# A nanobody against a DUF6984 protein

A tryptophan on a β-strand, accompanied by several acidic side chains, marks this site on a DUF6984 domain-containing protein from Segatella oulorum. The binder is a nanobody, numbered sequentially rather than by an antibody scheme. All structures and binding effects here come from calculation, not experiment.

Target: MRSNRKLFKGEIDLIEYLAAEAGYPLHKGWNETIRAYPITKDRIGTIALLINGDKVNLQQESFDIASCKFIDEDNVEVVAYLLVDMNKILCELDLWKVDDSPIIKIPSKEYFNKVPLIE

Starting nanobody: QVQLVETGGGLVQTGGSLRLSCKASGRTSRIRDMGWFRQAPGKERDFVAKIIVALGSTTYADSVKGRFTISRDNASNMVYLLMNNLKPEDTAVYYCAAALRGTGIFSEDSPDVYWGQGTQVTVSS

Predicted complex (target, then binder):
């Protein structure tokens, strides 16, 4: 497991896009107190969202609130999901590139497309 | 935990059609793709078709391409396999499968794939 870090710009853009899709309010400066904890091995991948130095909770149940897609630089689709915990607190940004190859780059937010959640 | 239940198997003549159904239940929000595999007696379980749930895109084994169609009902975690122009070599037990998005940070033993019990398809000459 990797140590936590600040969010990348692309991750911030994804979270803002997905939160807006979900109607989930983000306070001004929301990303200043949230740290990314990498879940997957690649530089860009699934991350846990940790508030104020909290540790990852291995037993925490989480729920999708929105999803979107983008096309990576190699023309392969990536699906992104934003998740909250039982208390409706952001806890995970989940990225899946559909051929399971490493994600190369999260593009500018104008290239994100809404994907309806599965019920 | 996800449960998968297949229905729609049976006996059909060469050239005929069947539609298999698979219902997923339980904690289904993490399903990333669903699909079908088949196993003839004495053979390994072979891929047939899959659908990426979020995208709707599909993939088929070469042996069924153009004859089989996988589809999904958006409202209900139901996946279908429409099998047209059936041949005796399509005779097998057909299994529904679902792959889940990983939860590796929360568990080292996260399962990748769930399987149904299977439904028999028999194609007579």
């Amino acid at each position: 497991m990797r140590s936590n870090r600040k969010l990348f710009k692309g991750e911030i853009d994804l979270i803002e896009y997905l939160a807006a899709e979900a109607g989930y309010p983000l306070h001004k400066g929301w990303n200043e107190t949230i740290r990314a904890y990498p879940i997957t091995k690649d530089r860009i991948g699934t991350i846990a969202l940790l508030i104020n130095g909290d540790k990852v909770n291995l037993q925490q149940e989480s729920f999708d609130i929105a999803s979107c897609k983008f096309i990576d630089e190699d023309n392969v689709e990536v699906v992104a999901y934003l998740l909250v915990d039982m208390n409706k607190i952001l806890c995970e940004l989940d990225l899946w590139k559909v051929d399971d190859s490493p994600i190369i780059k999260i593009p500018s937010k104008e290239y994100f497309n809404k994907v309806p959640l599965i019920e | 935990q996800v449960q998968l239940v297949e229905t729609g198997g049976g006996l059909v003549q060469t050239g005929g059609s069947l539609r298999l159904s698979c219902k997923a239940s339980g904690r289904t929000s993490r399903i990333r793709d669903m699909g079908w595999f088949r196993q003839a007696p004495g053979k390994e379980r072979d891929f047939v078709a899959k659908i990426i749930v979020a995208l709707g895109s599909t993939t088929y084994a070469d042996s069924v391409k153009g004859r089989f169609t996988i589809s999904r009902d958006n409202a209900s975690n139901m996946v279908y396999l429409l099998m047209n122009n059936l041949k005796p070599e399509d005779t097998a037990v057909y299994y529904c499968a679902a792959a889940l998005r990983g939860t590796g940070i929360f568990s080292e033993d996260s399962p990748d794939v769930y399987w149904g019990q299977g439904t028999q398809v028999t194609v007579s000459s």

At the outset, the nanobody's R32 and I52 lie against the target's W96, its L55 rests on K69, E77 and V79, and its R101 pairs with D64 and D94. Each mutant is built on and compared with the baseline, the best design so far.

## R27K/F106I

R27K/F106I leaves predicted binding about the same, so the baseline stands. In CDR1, lysine only grazes the target's E61, where arginine formed a salt bridge. In CDR3, isoleucine gives up phenylalanine's packing against the target's V56, N57 and L58. These contacts appear dispensable.

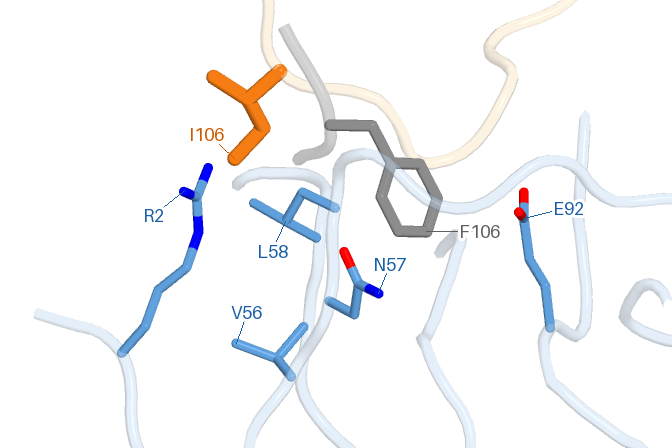
F106I near target V56, N57 and L58, with the old side chain gray, the new one orange and target residues blue. Dashes in these pictures mark polar contacts in a single prediction; only those that persist from model to model count as bonds in the text.

## S29R/R32P

The calculation disfavors S29R/R32P. Both replacements lie in CDR1. Where serine only brushed the target's D64, R29 hydrogen-bonds to S62 and forms salt bridges with E92 and D94. P32 packs against the target's Y81 and W96 but cannot keep arginine's pairing with D100. The pose shifts and the binder's R101 loses D64, so the new contacts may not repay those displaced.

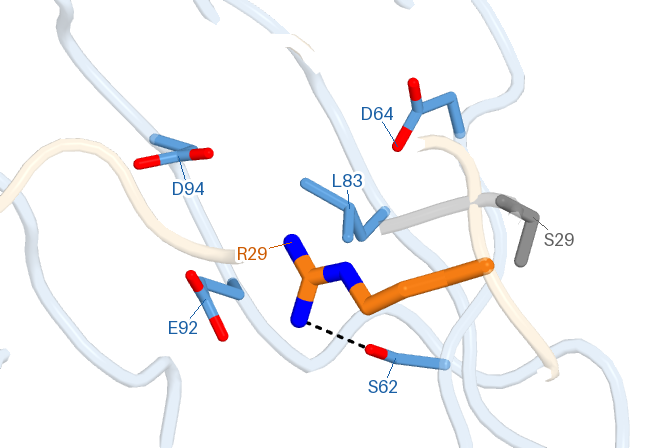
S29R with target S62, E92 and D94, the old binder overlaid on the new pose.

## E108P

E108P is predicted to impair binding. Neither residue holds a steady target contact at this CDR3 position, yet the pose shifts and the binder's I105 and F106 lose packing. Proline restricts the backbone and may reshape the loop.

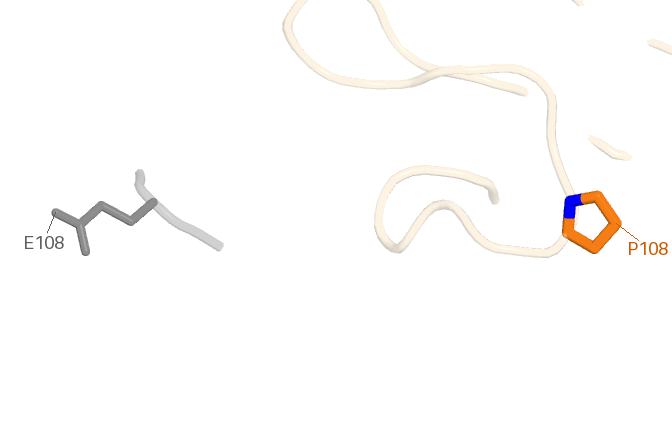
E108P, the old binder overlaid on the new pose, with no target residue close enough to draw.

## R32W/I52L

With R32W/I52L, predicted binding is essentially unchanged, and the baseline stays. The nanobody adopts a different pose. W32 lies against the target's L58 and Q59 instead of W96 and D100, while L52 in CDR2 loses isoleucine's contacts with W96 and V98. The tie therefore says little about how either side chain suits the original arrangement.

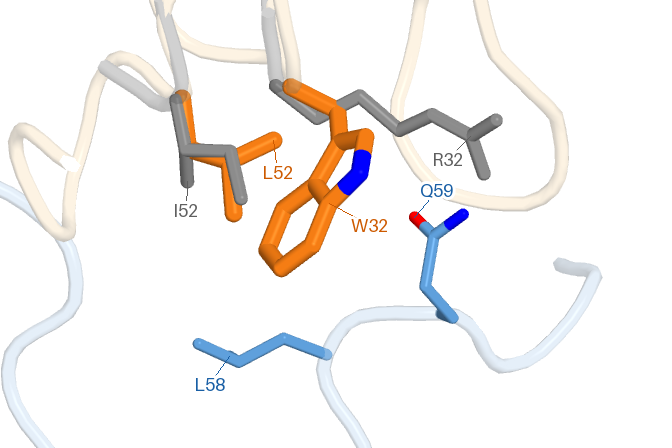
R32W/I52L with target L58 and Q59, the old binder overlaid on the new pose.

## R32K

R32K is predicted to bind better and becomes the baseline. Like arginine, lysine lays its hydrocarbon stem against the target's W96 and offers a positive charge to D100. The binder's I105 and F106 shed some packing. The slimmer side chain may fit more comfortably, but the contacts do not explain the gain.

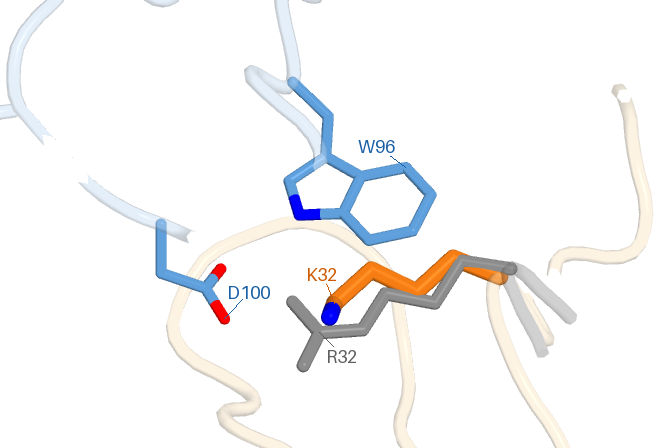
R32K beside target W96 and D100.

## D33F/L55Y

D33F/L55Y is strongly disfavored by the calculation. In the baseline, D33 in CDR1 touches the target's W96, and L55 in CDR2 covers K69, E77 and V79. The mutant cannot be placed reliably, so its contacts are unknown. Either aromatic ring might be too bulky.

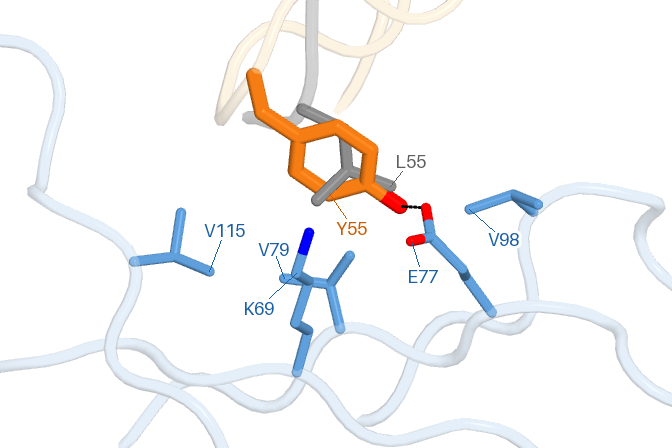
L55Y with target K69, E77 and V79.

## L55E/G104D

Predicted binding is far worse for L55E/G104D. The pose is different, and neither new residue keeps a steady contact. E55 replaces leucine's nonpolar packing with a charge, while D104 adds another in CDR3, where glycine skimmed the target's D100. Repulsion from the target's E77 and D100 is plausible, though the two effects cannot be separated.

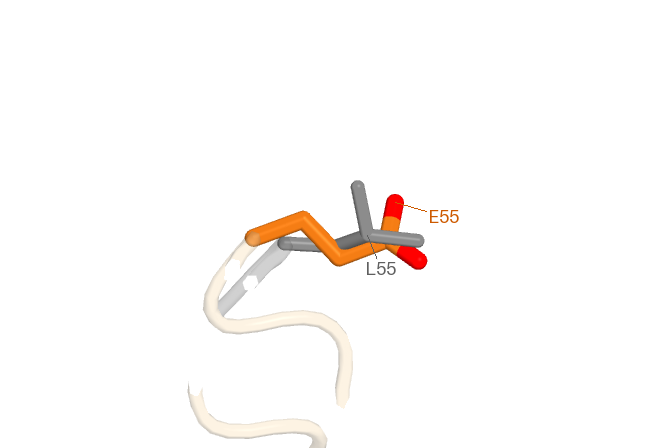
L55E, the old binder overlaid on the new pose, with no target residue near enough to show.

## A54S/L55N

A54S/L55N is predicted to bind worse. Alanine and leucine both packed against the target's V79, whereas their polar successors make no lasting contact in a different pose. This CDR2 patch seems to suit modest nonpolar side chains, although L55 is never replaced alone.

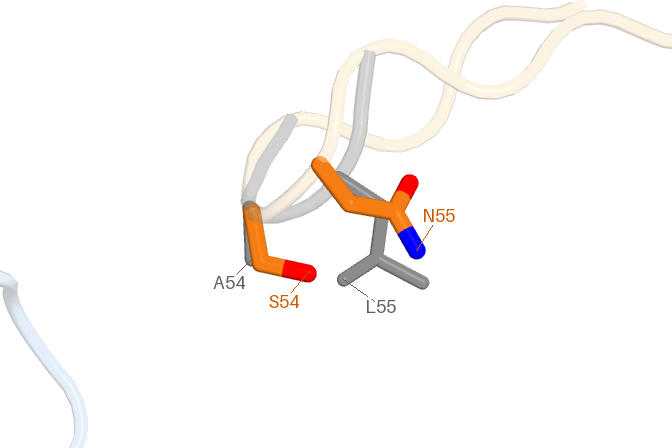
A54S/L55N, the old binder overlaid on the new pose, with no target residue within drawing range.

## A99R/G102V

The calculation favors A99R/G102V, and both replacements join K32 in the baseline. Neither CDR3 position had a steady target contact before. Now R99 forms a salt bridge with the target's D100, and the binder's R101 adds packing against D94. The new charge pair is an attractive explanation, but V102, still without a steady contact, could help by limiting loop flexibility.

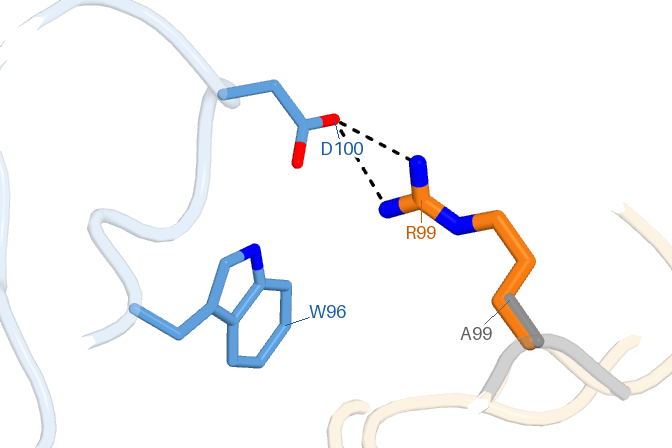
A99R with target W96 and D100.

## R101G/G104Y

R101G/G104Y greatly impairs predicted binding. The binder's R101 bridged the target's D64 and D94 and lay against Y81, while glycine merely brushes D94. Y104 only grazes the target's I39 and L58, little more than glycine did. Losing the arginine is the likelier cause, though this pair cannot establish it.

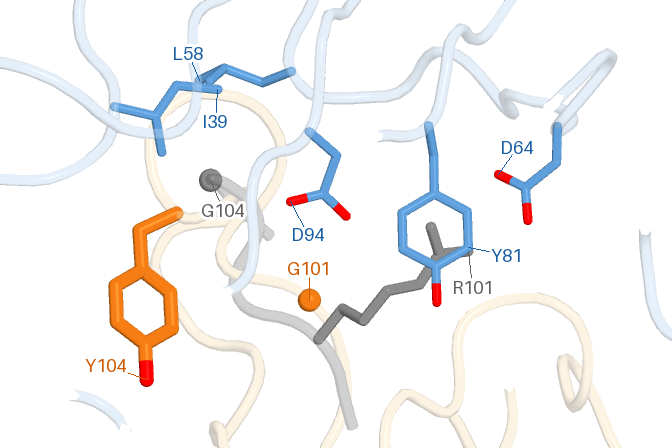
R101G/G104Y with target I39, L58, D64, Y81 and D94.

## I105S

I105S is disfavored by the calculation. Isoleucine in CDR3 packed against the target's L58, whereas the small, polar serine makes only glancing contact with I39 and L58. The binder's F106 gains packing, but its framework residue N74 loses the target's I118. The lost packing may matter in this particular background.

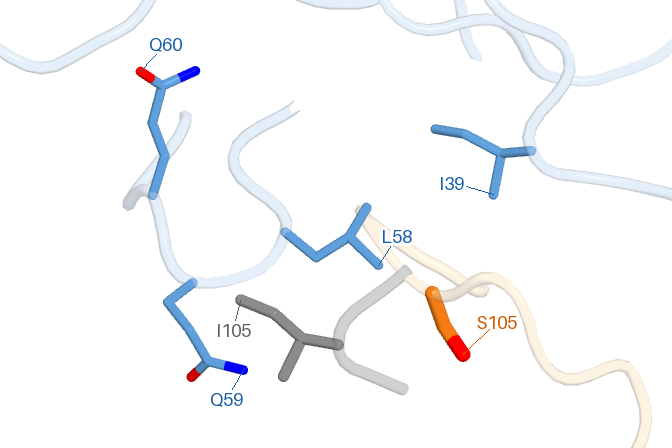
I105S near target I39 and L58.

## R30Y/R101G

R30Y/R101G is predicted to bind much worse. In CDR1, tyrosine trades arginine's hydrogen bond to the target's S62 for light contact with E61, S62 and F63. G101 holds no steady contact. The pose shifts and the binder's K32 reaches D64 and Y81, apparently without making up for the missing arginines.

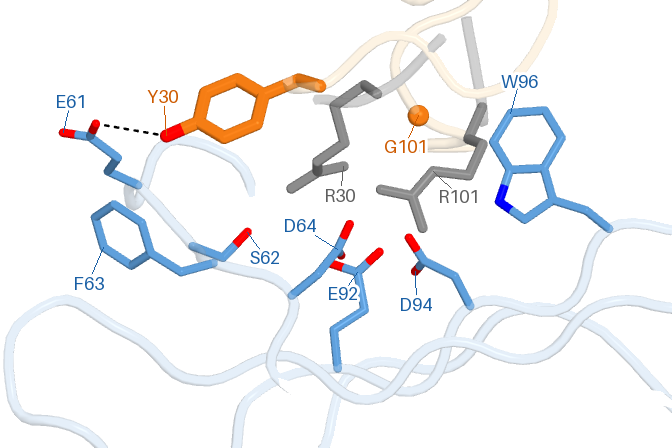
R30Y/R101G with target E61, S62, F63, D64 and D94.

## S57N

S57N is predicted to impair binding. The binder's serine in CDR2 had no steady contact, and asparagine gains a hydrogen bond to the target's E77. The contacts do not account for the result, but a new hydrogen bond need not help when both partners must give up water to form it.

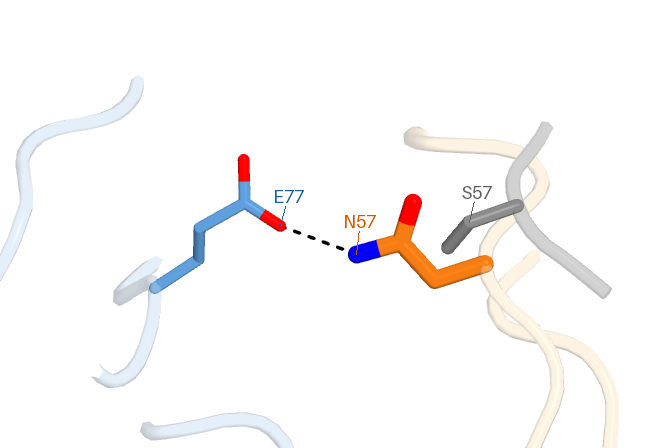
S57N beside target E77.

## R101N

The calculation strongly disfavors R101N. Short, neutral asparagine keeps none of arginine's contacts with the target's D64, D94 and Y81. The pose shifts, and the binder's K32 pairs with D94 instead. This single replacement isolates the importance of R101, which probably lies in its combination of reach and positive charge.

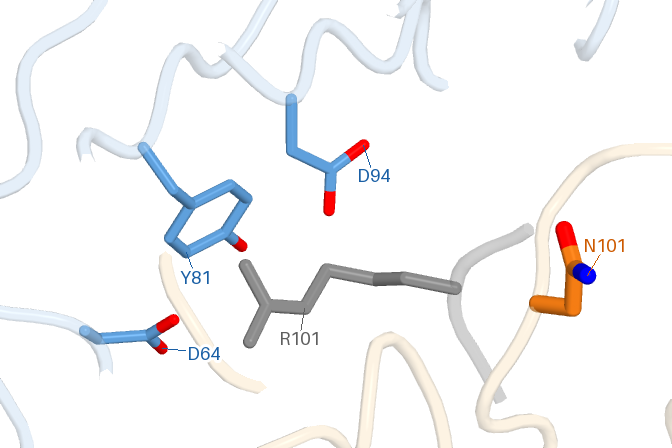
R101N with target D64, Y81 and D94.

## R30V/R101F

R30V/R101F makes predicted binding far worse. No dependable pose emerges, so no new contacts can be assigned. Valine's side chain cannot hydrogen-bond to the target's S62, and phenylalanine cannot pair with D64 or D94. The result fits the other replacements of R101 and leaves R30's own contribution unresolved.

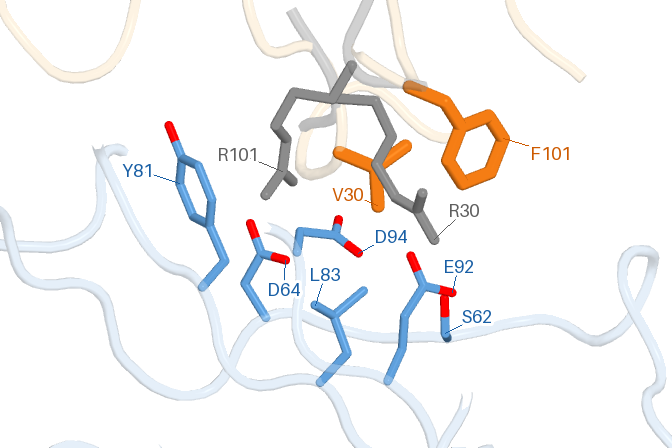
R30V/R101F with target S62, D64, Y81 and D94.

## D33E/I105S

D33E/I105S is predicted to improve binding and becomes the baseline. Glutamate keeps aspartate's contact with the target's W96, while S105 gives up packing on L58 and only skims Q59. Since I105S alone was disfavored on the same baseline, the gain points to D33E, at least alongside S105. The longer side chain may sit better against the tryptophan, though the contacts show no clear reason.

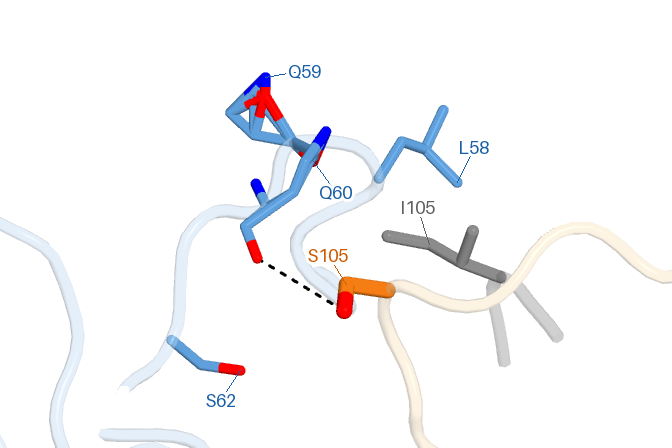
I105S near target L58 and Q59.

## What the target wants

The last baseline is the best design overall. It carries R32K/D33E/A99R/G102V/I105S and is predicted to bind far better than the starting nanobody, with a confidently modelled interface.

Final nanobody: QVQLVETGGGLVQTGGSLRLSCKASGRTSRIKEMGWFRQAPGKERDFVAKIIVALGSTTYADSVKGRFTISRDNASNMVYLLMNNLKPEDTAVYYCAARLRVTGSFSEDSPDVYWGQGTQVTVSS

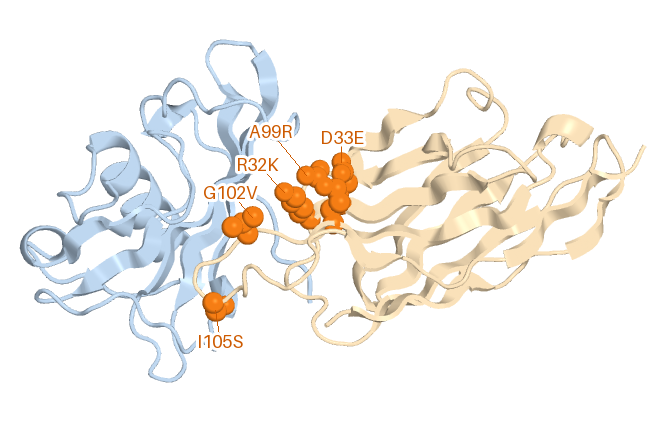
The whole final complex, with the target pale blue, the binder pale orange and side chains that differ from the start as orange spheres.

The predictions most clearly favor arginine at binder position 101, pairing with the target's D64 and D94 and lying against Y81. Around the target's W96, they favor lysine at 32 and glutamate at 33, with I52 also covering V98. The binder's R99, favored together with V102, supplies the final salt bridge to D100.

In CDR2, the predictions support keeping modest nonpolar side chains: A54 and L55 over the target's V79, with L55 also reaching K69 and E77. The binder's V53 and N74 touch I118, its R30 hydrogen-bonds to S62, and the backbone of its G104 bonds to E92, though none of these is tested alone.

Above all, the calculations argue against removing R101. They also disfavor proline at 108, asparagine at 57 and serine at 105 without E33. With less certainty, because the replacements came in pairs, they discourage polar or aromatic residues at 55, an aromatic ring at 33, and acidic or bulky residues at 104.